# Shaping a minibinder for a bacterial transmembrane protein

The target is a bacterial transmembrane protein, possibly represented here by a single domain.

Target sequence: MLPAIREVLEFWFLTPDHIDYGAARPEWFRKDDAFDRQIGRRFGALIGQALDGGLAEWDQAGPQGTLARILVLDQLTRNVYRGTPQAFAGDTLALAAAQALTAHDGDLALAPRQRAFAYMPFEHAESAAEQARSLALFTRLAAAASGFGPMLDYAKRHHAVIERFGRFPHRNQILGRSSTPQELEFLTHPGSSF

The binder is a helical protein of 90 residues.

Starting sequence: MTLREEVEAIVRRAVARVDRAVASGGSARDVAEAQRGVAEELADLVTPEGAEEAYEELLSVMPEELDPPDLAIFFLVGVYDAFRELARRN

The two are predicted to dock like this:
């Protein structure tokens, strides 16, 4: 496995011999400028390469290589560019990588939490077709892994938003998109920002 | 106090614990304790008949209190696991 692939995976999930391996990390859930700066210092060149369409050769390392590229495009990019339109710049490339990974069940070689991250690009897509794909993937995950029912429930909430509006209204301000009256009304409700 | 207000209070306590963990270089154990705390407080708050409504409130509230909201679901998986563990003991 390429050292850079291992670096990304071990940064995000920790090493397999770490006491916290496989557990949710506090940095995933809260804005942390130091964590974001660490990502920028450590992975900024990889993020730039990935956003320019590079790192496709990581897929040759198998499902773990593709997962690492998805994390760079979909997650690390969001940390580095938090609160800006650039945070979403990797989404199309991450989706293409996730589509390739799942086309022949390559995702089934991943651990359940890794599969959830591999599916996030579908859940992030402002596309009815990709949201339907997200529901199918999270349905299989929830059936295969005890405790993952909430992942499917969350995917259903995302699907409902795209079914209703064709896009995520909570991104409108960041992206400089004018909200419709219906979207403005929706944004006044609790839970509109996922 | 409404169910939503009770769930909001539970979530704010959990988020404060996560915030302290991030600020102090805490670990996944701190997250697990916060998740367990939510599960325990919910178990004390609702009857089995009210559990579904409480869960729906939790799904709505938790993402609003975490950043990014998209990753809140990884916190919620642990809450769900802890809640089921408590239910098995009873």
């Amino acid at each position: 496995m390429l050292p850079a692939i291992r670096e990304v995976l071990e940064f995000w999930f920790l090493t397999p011999d770490h006491i916290d391996y496989g557990a949710a990390r506090p940095e995933w859930f809260r804005k942390d400028d130091a964590f974001d700066r660490q990502i920028g210092r450590r992975f900024g060149a990889l993020i730039g390469q990935a956003l320019d369409g590079g790192l496709a050769e990581w897929d040759q390392a198998g499902p773990q290589g593709t997962l690492a590229r998805i994390l760079v495009l979909d997650q690390l990019t969001r940390n580095v560019y938090r609160g800006t339109p650039q945070a979403f710049a990797g989404d199309t490339l991450a989706l293409a990588a996730a589509q390739a990974l799942t086309a022949h069940d390559g995702d089934l070689a991943l651990a359940p939490r890794q599969r959830a991250f591999a599916y996030m690009p579908f859940e992030h897509a402002e596309s009815a077709a990709e949201q339907a794909r997200s529901l199918a993937l999270f349905t299989r995950l929830a059936a295969a892994a005890s405790g993952f029912g909430p992942m499917l429930d969350y995917a259903k909430r995302h699907h409902a938003v795209i079914e209703r509006f064709g896009r995520f209204p909570h991104r409108n301000q960041i992206l400089g998109r004018s909200s419709t009256p219906q979207e403005l009304e929706f944004l006044t409700h609790p839970g509109s920002s996922f | 106090m409404t169910l939503r207000e009770e769930v909001e209070a539970i979530v704010r306590r959990a988020v404060a614990r996560v915030d302290r963990a991030v600020a102090s270089g805490g670990s996944a154990r701190d997250v697990a304790e916060a998740q367990r705390g939510v599960a325990e407080e919910l178990a004390d708050l609702v009857t089995p008949e009210g559990a579904e409504e409480a869960y729906e409130e939790l799904l709505s509230v938790m993402p609003e209190e975490l950043d990014p909201p998209d990753l809140a679901i990884f916190f919620l998986v642990g809450v769900y696991d802890a809640f089921r563990e408590l239910a098995r003991r009873n």

The target's site combines hydrophobic residues, including Trp28, Phe29, Phe117, Met151 and Tyr154, with charged ones such as Arg30, Arg82 and Arg157. All structures here are modeled, so every binding effect is a prediction rather than a measurement.

Each candidate applies mutations to the current lead, initially the starting binder, and is compared with it. A mutation carries forward only if its candidate takes the lead.

## 1. What do glutamate 64 to aspartate, leucine 66 to tyrosine and arginine 84 to methionine do?

Predicted affinity falls sharply, and the complex cannot be modeled reliably. In the lead, Glu64 hydrogen-bonds to the backbone of target Gly191, Leu66 rests against target Phe29, and Arg84 only grazes the target. Shorter reach at 64 or extra bulk at 66 could matter, but their effects cannot be separated.

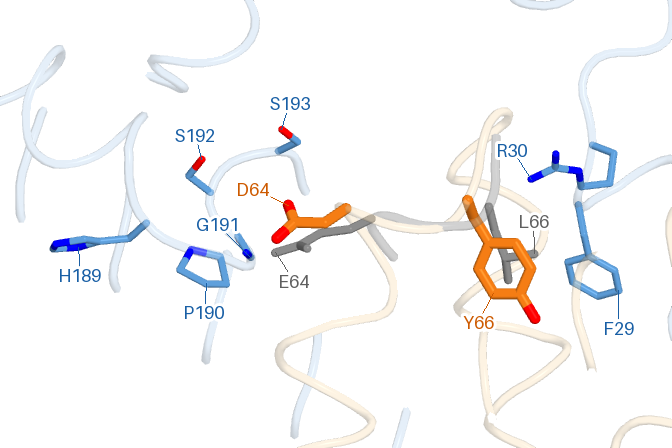
Glutamate 64 to aspartate and leucine 66 to tyrosine, overlaid on the lead's pose near target Phe29 and Gly191, with old side chains gray, new ones orange and target residues blue. Only one of the repeated predictions is pictured each time, with dashes for its possible hydrogen bonds; the text goes by what most predictions agree on, which may be fewer bonds.

## 2. How does proline 69 to methionine fare?

The mutation is predicted to be strongly deleterious, leaving the binding geometry unresolved. The binder's loop residue Pro69 lies against target Phe194, and its backbone hydrogen-bonds to target Tyr154. Proline restricts backbone rotation, so replacing it may loosen this loop.

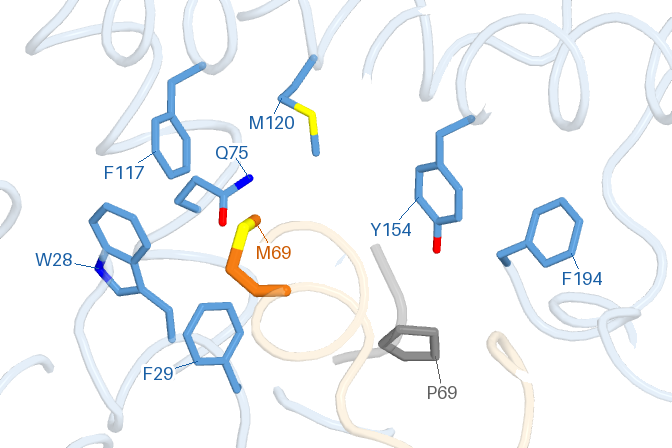
Proline 69 to methionine, overlaid on the lead's pose near target Tyr154 and Phe194.

## 3. What follows from alanine 72 to aspartate?

The predicted effect is strongly negative, and no dependable complex emerges. Ala72, in the binder's fourth helix, just brushes target Phe29. A larger, charged group may be difficult to bury in these aromatic surroundings.

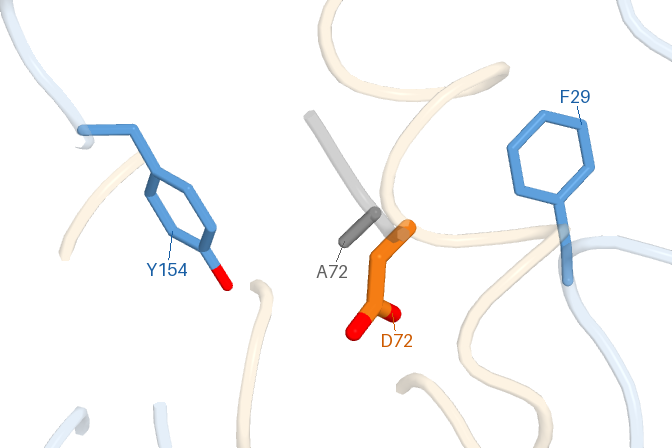
Alanine 72 to aspartate, overlaid on the lead's pose near target Phe29 and Tyr154.

## 4. What about valine 15 to aspartate?

Predicted affinity drops steeply, with no trustworthy placement of the binder. Val15, in the binder's first helix, leans on target Arg30. Although aspartate could pair with arginine, this position probably needs nonpolar packing instead.

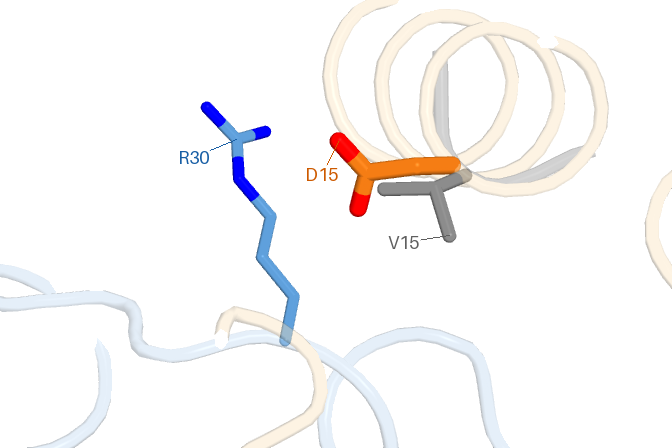
Valine 15 to aspartate beside target Arg30.

## 5. How does glutamine 35 to arginine affect binding?

It is predicted to be highly deleterious, and the binder's position becomes uncertain. Gln35, in the binder's second helix, has no persistent target contact, so lost contacts cannot explain the result.

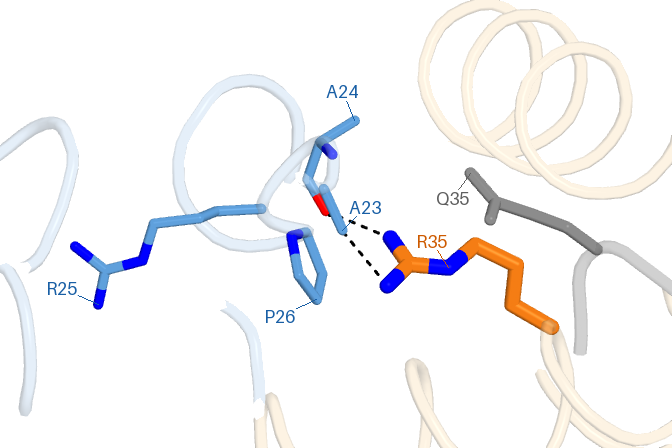
Glutamine 35 to arginine near target Ala23, Ala24, Arg25 and Pro26.

## 6. What happens with alanine 21 to proline, proline 68 to serine and phenylalanine 75 to tyrosine?

The predicted effect is strongly negative, with no convincing bound arrangement. In the lead, Ala21 meets target Pro26, Pro68 skims target Trp28 and Arg82, and Phe75 sits against target Phe29. A helix-breaking proline, a looser loop or a buried hydroxyl could each contribute.

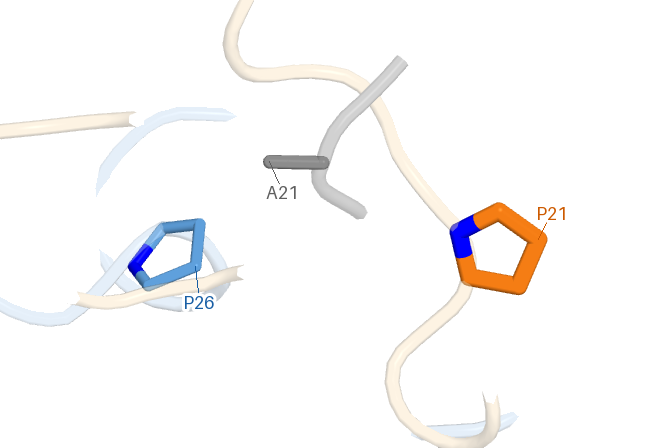
Alanine 21 to proline, overlaid on the lead's pose beside target Pro26.

## 7. What does valine 18 to isoleucine do?

Predicted affinity rises substantially, and this candidate becomes the current lead. Like valine, the binder's Ile18 contacts target Pro26 and Arg30, but it also reaches target Phe29. Its extra carbon plausibly fills space beside the first helix. Elsewhere, binder Asp70 gains a salt bridge with target Arg78.

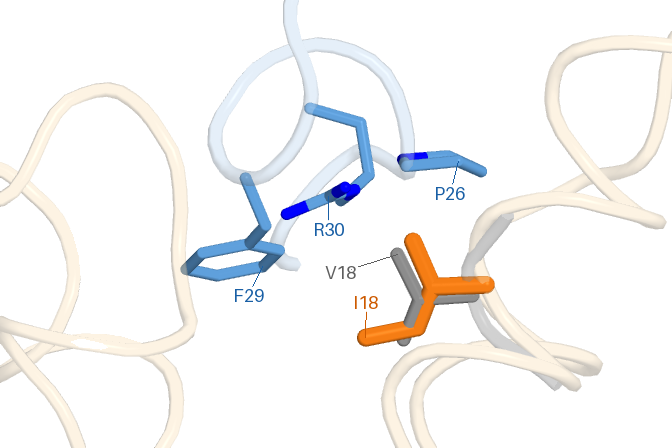
Valine 18 to isoleucine among target Pro26, Phe29 and Arg30.

## 8. How do leucine 59 to tyrosine, glutamate 64 to aspartate and alanine 72 to leucine fare?

Together they are predicted to be strongly deleterious, yielding no reliable model. The lead's Leu59 nestles against target Asp153 and Arg157, its Glu64 bonds to target Gly191, and its Ala72 grazes target Tyr154. Crowding at 59 or 72 is possible, as is lost reach at 64.

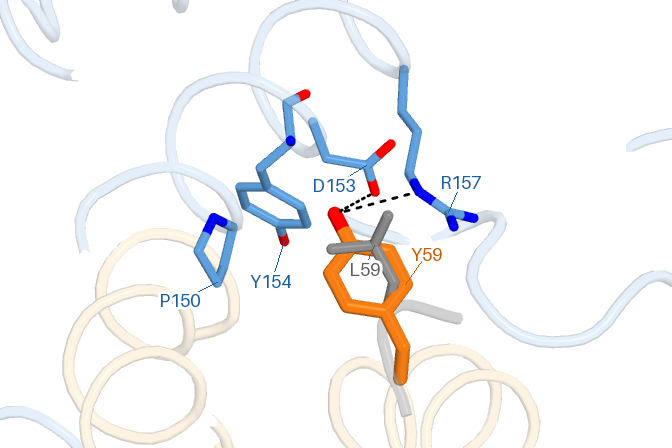
Leucine 59 to tyrosine near target Asp153, Tyr154 and Arg157.

## 9. What comes of phenylalanine 74 to methionine?

The mutation is predicted to be neutral, so the lead keeps phenylalanine. Binder Phe74 occupies a largely hydrophobic pocket. Methionine retains target Trp28, Phe29, Arg113, Phe117 and Met151 as neighbors but loses Ala116 and Met120, while binder Val77 and Tyr80 gain contacts. A flexible nonpolar chain can apparently substitute for the ring.

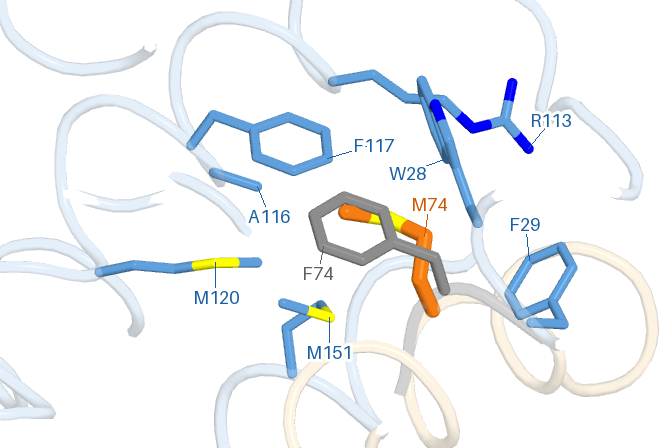
Phenylalanine 74 to methionine among target Trp28, Phe29, Phe117 and Met151.

## 10. What about tyrosine 80 to lysine?

Predicted affinity falls. Tyr80, in the binder's fifth helix, covers target Gly147 and Pro150, whereas lysine reaches only Pro150. Binder Asp70 also loses its salt bridge with target Arg78. A broad ring probably suits this uncharged patch better than a thin, charged chain.

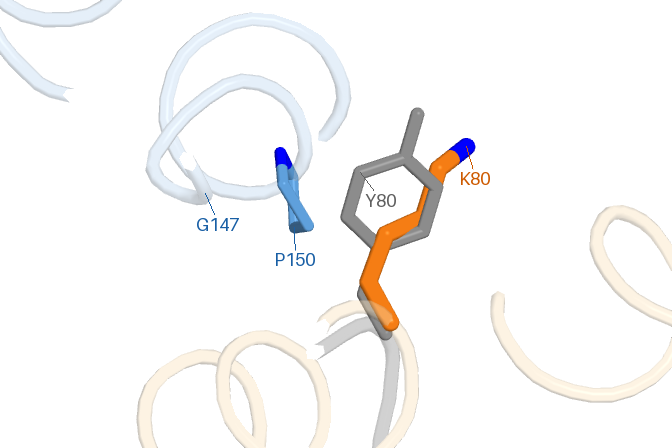
Tyrosine 80 to lysine beside target Gly147 and Pro150.

## 11. What follows from alanine 28 to glycine, serine 60 to aspartate and glutamate 65 to phenylalanine?

The combination is predicted to be strongly beneficial and becomes the current lead. Binder Gly28 trades packing against target Asp20 for a backbone hydrogen bond. Binder Ser60 scarcely met the target, but Asp60 forms a salt bridge with target Arg157, rests on Pro190 and Gly191, and pairs backbones with Gly191. Binder Phe65 keeps glutamate's backbone bond to target Arg30.

Charge pairing is a plausible contributor, though no mutation is tested alone. Binder Ile18 loses its contact with target Phe29, suggesting that contact is dispensable.

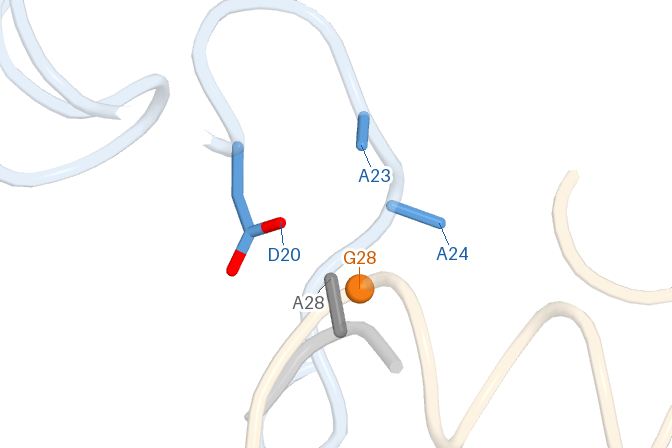
Alanine 28 to glycine near target Asp20, Ala23 and Ala24.

## 12. What do proline 68 to asparagine, isoleucine 73 to proline and leucine 86 to glutamate do?

Predicted affinity is essentially unchanged, and the lead stays. Binder Asn68 turns glancing contacts with target Trp28 and Arg82 into hydrogen bonds. Binder Pro73 keeps target Met151 and Tyr154, exchanging Met120 and Phe138 for Pro150. Neither residue at binder position 86 engages the target consistently. Binder Asp60 and Asp67 lose some backbone bonds, so gains and losses may cancel.

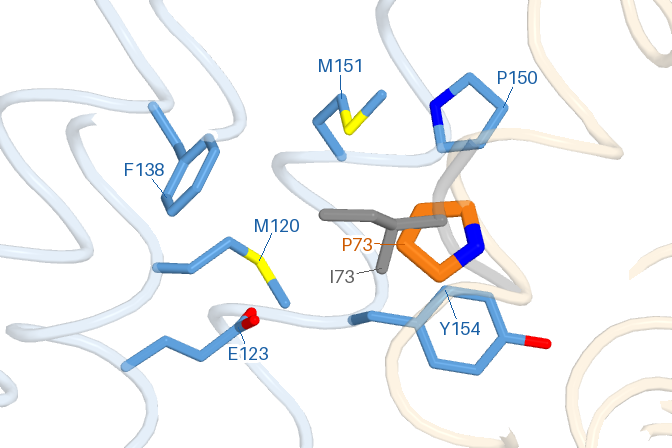
Isoleucine 73 to proline near target Met120, Phe138, Pro150, Met151 and Tyr154.

## 13. How does proline 69 to serine fare?

The predicted effect is strongly negative. Binder Ser69 hydrogen-bonds to the backbone of target Ser193 but gives up proline's packing on Phe194. Nearby binder residues Asp67, Leu71 and Ile73 also lose contacts. Together with the methionine result, this suggests that proline's ring organizes the loop.

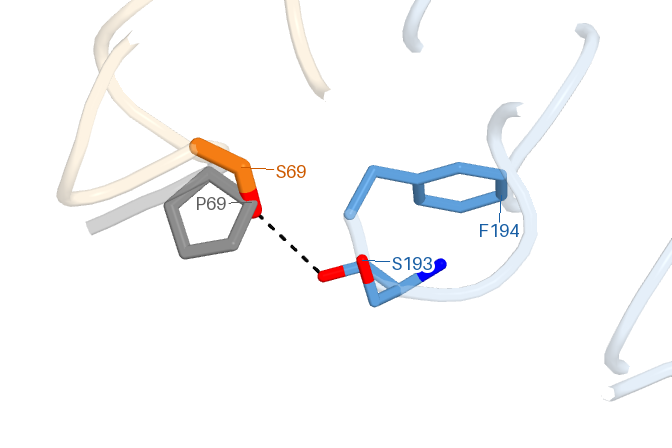
Proline 69 to serine beside target Ser193 and Phe194.

## 14. What happens with glycine 28 to phenylalanine, glutamate 64 to tyrosine and alanine 72 to phenylalanine?

Predicted affinity falls markedly. Binder Phe28 spreads across target Leu14, Asp20 and Ala23 through Arg25, losing glycine's backbone bond. Binder Tyr64 meets target Pro190 but forfeits the bond to Gly191, while binder Phe72, like alanine, contacts target Tyr154. The added bulk may not repay the lost hydrogen bonds, though individual effects are unknown.

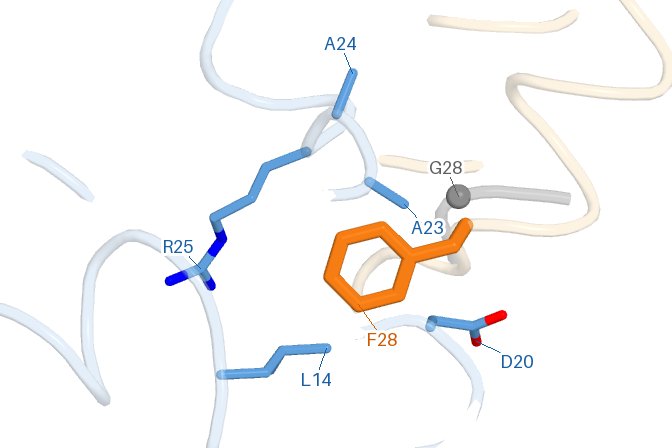
Glycine 28 to phenylalanine near target Leu14, Asp20, Ala23 and Arg25.

## 15. What about alanine 23 to serine?

This mutation is predicted to be neutral and is not retained. Neither side chain makes lasting target contact from the binder's first helix, which probably explains the tolerance.

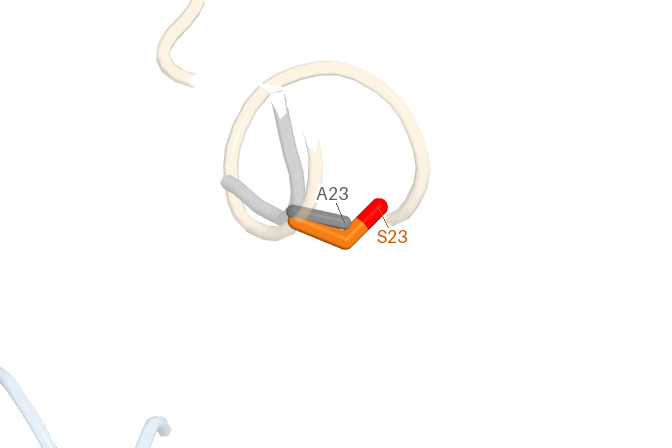
Alanine 23 to serine, with no target residue close enough to draw.

## 16. How do arginine 4 to valine, aspartate 67 to valine and glycine 78 to alanine affect binding?

Predicted affinity plunges, and no credible complex is obtained. In the lead, Arg4 touches target Pro190, and Gly78 pairs backbones with target Gly147. Binder Asp67 bonds to the backbone of target Phe29 through Lys31 and forms a salt bridge with target Arg82. Valine cannot supply that charge, making it a suspect, although the other mutations may contribute.

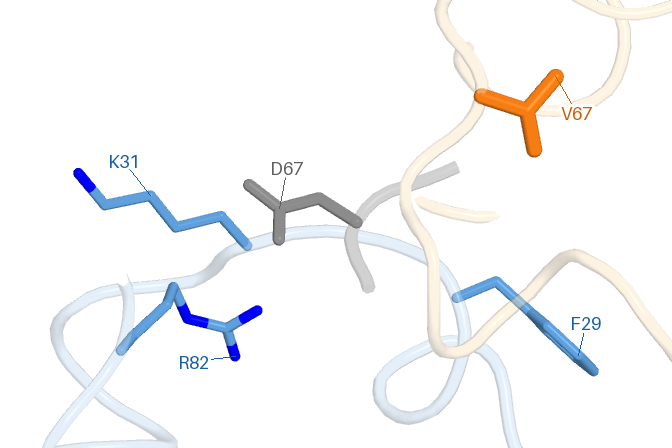
Aspartate 67 to valine, overlaid on the lead's pose near target Phe29, Lys31 and Arg82.

## 17. What comes of aspartate 19 to glutamate, valine 22 to serine and phenylalanine 74 to methionine?

The set is predicted to be strongly deleterious. Binder Glu19 loses aspartate's salt bridge with target Arg30. Binder Ser22 hydrogen-bonds to that arginine but abandons valine's packing on target Pro26 and Asp32, and binder Val15 and Ile18 also lose Arg30. Binder Met74 again misses target Ala116 and Met120. Because methionine alone was neutral in an earlier lead, the first-helix mutations are the likelier cause.

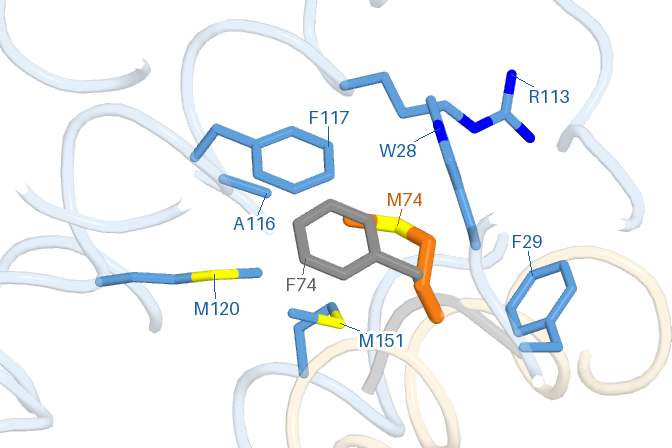
Phenylalanine 74 to methionine among target Trp28, Phe29, Ala116, Phe117 and Met120.

## What this target wants from a binder

The best design overall is candidate 11, with a confidently modeled interface and far higher predicted affinity than the start. It carries valine 18 to isoleucine, alanine 28 to glycine, serine 60 to aspartate and glutamate 65 to phenylalanine.

Final sequence: MTLREEVEAIVRRAVARIDRAVASGGSGRDVAEAQRGVAEELADLVTPEGAEEAYEELLDVMPEFLDPPDLAIFFLVGVYDAFRELARRN

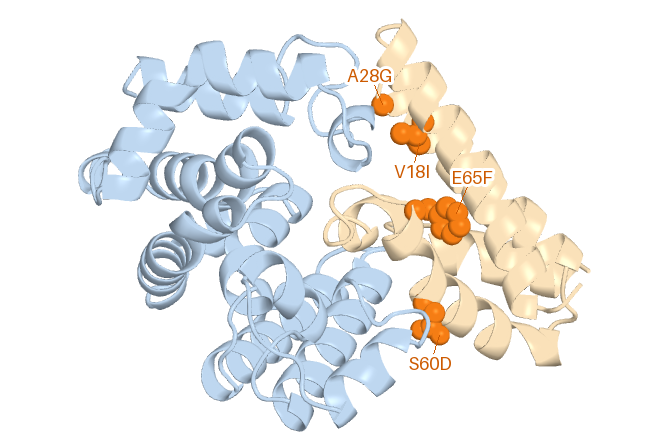
The final complex, with the target pale blue, the binder pale orange and side chains that differ from the start as orange spheres.

The predictions favor a hydrophobic center: phenylalanine or methionine at binder position 74 in the pocket around target Trp28, Phe29 and Phe117, flanked by binder Leu71, Ile73 and Phe75. They also favor the binder's rigid Pro69, aromatic Tyr80, and nonpolar Val15 and Ile18 against target Arg30.

Around that center, the favored design pairs binder Asp19, Asp60, Asp67 and Asp70 with target Arg30, Arg157, Arg82 and Arg78, respectively. It keeps binder Glu64 bonded to target Gly191 and small residues at 28 and 72, although much of this evidence comes from combined mutations.

The predictions argue against replacing binder Pro69, or placing aspartate at 15 or 72, arginine at 35 or lysine at 80.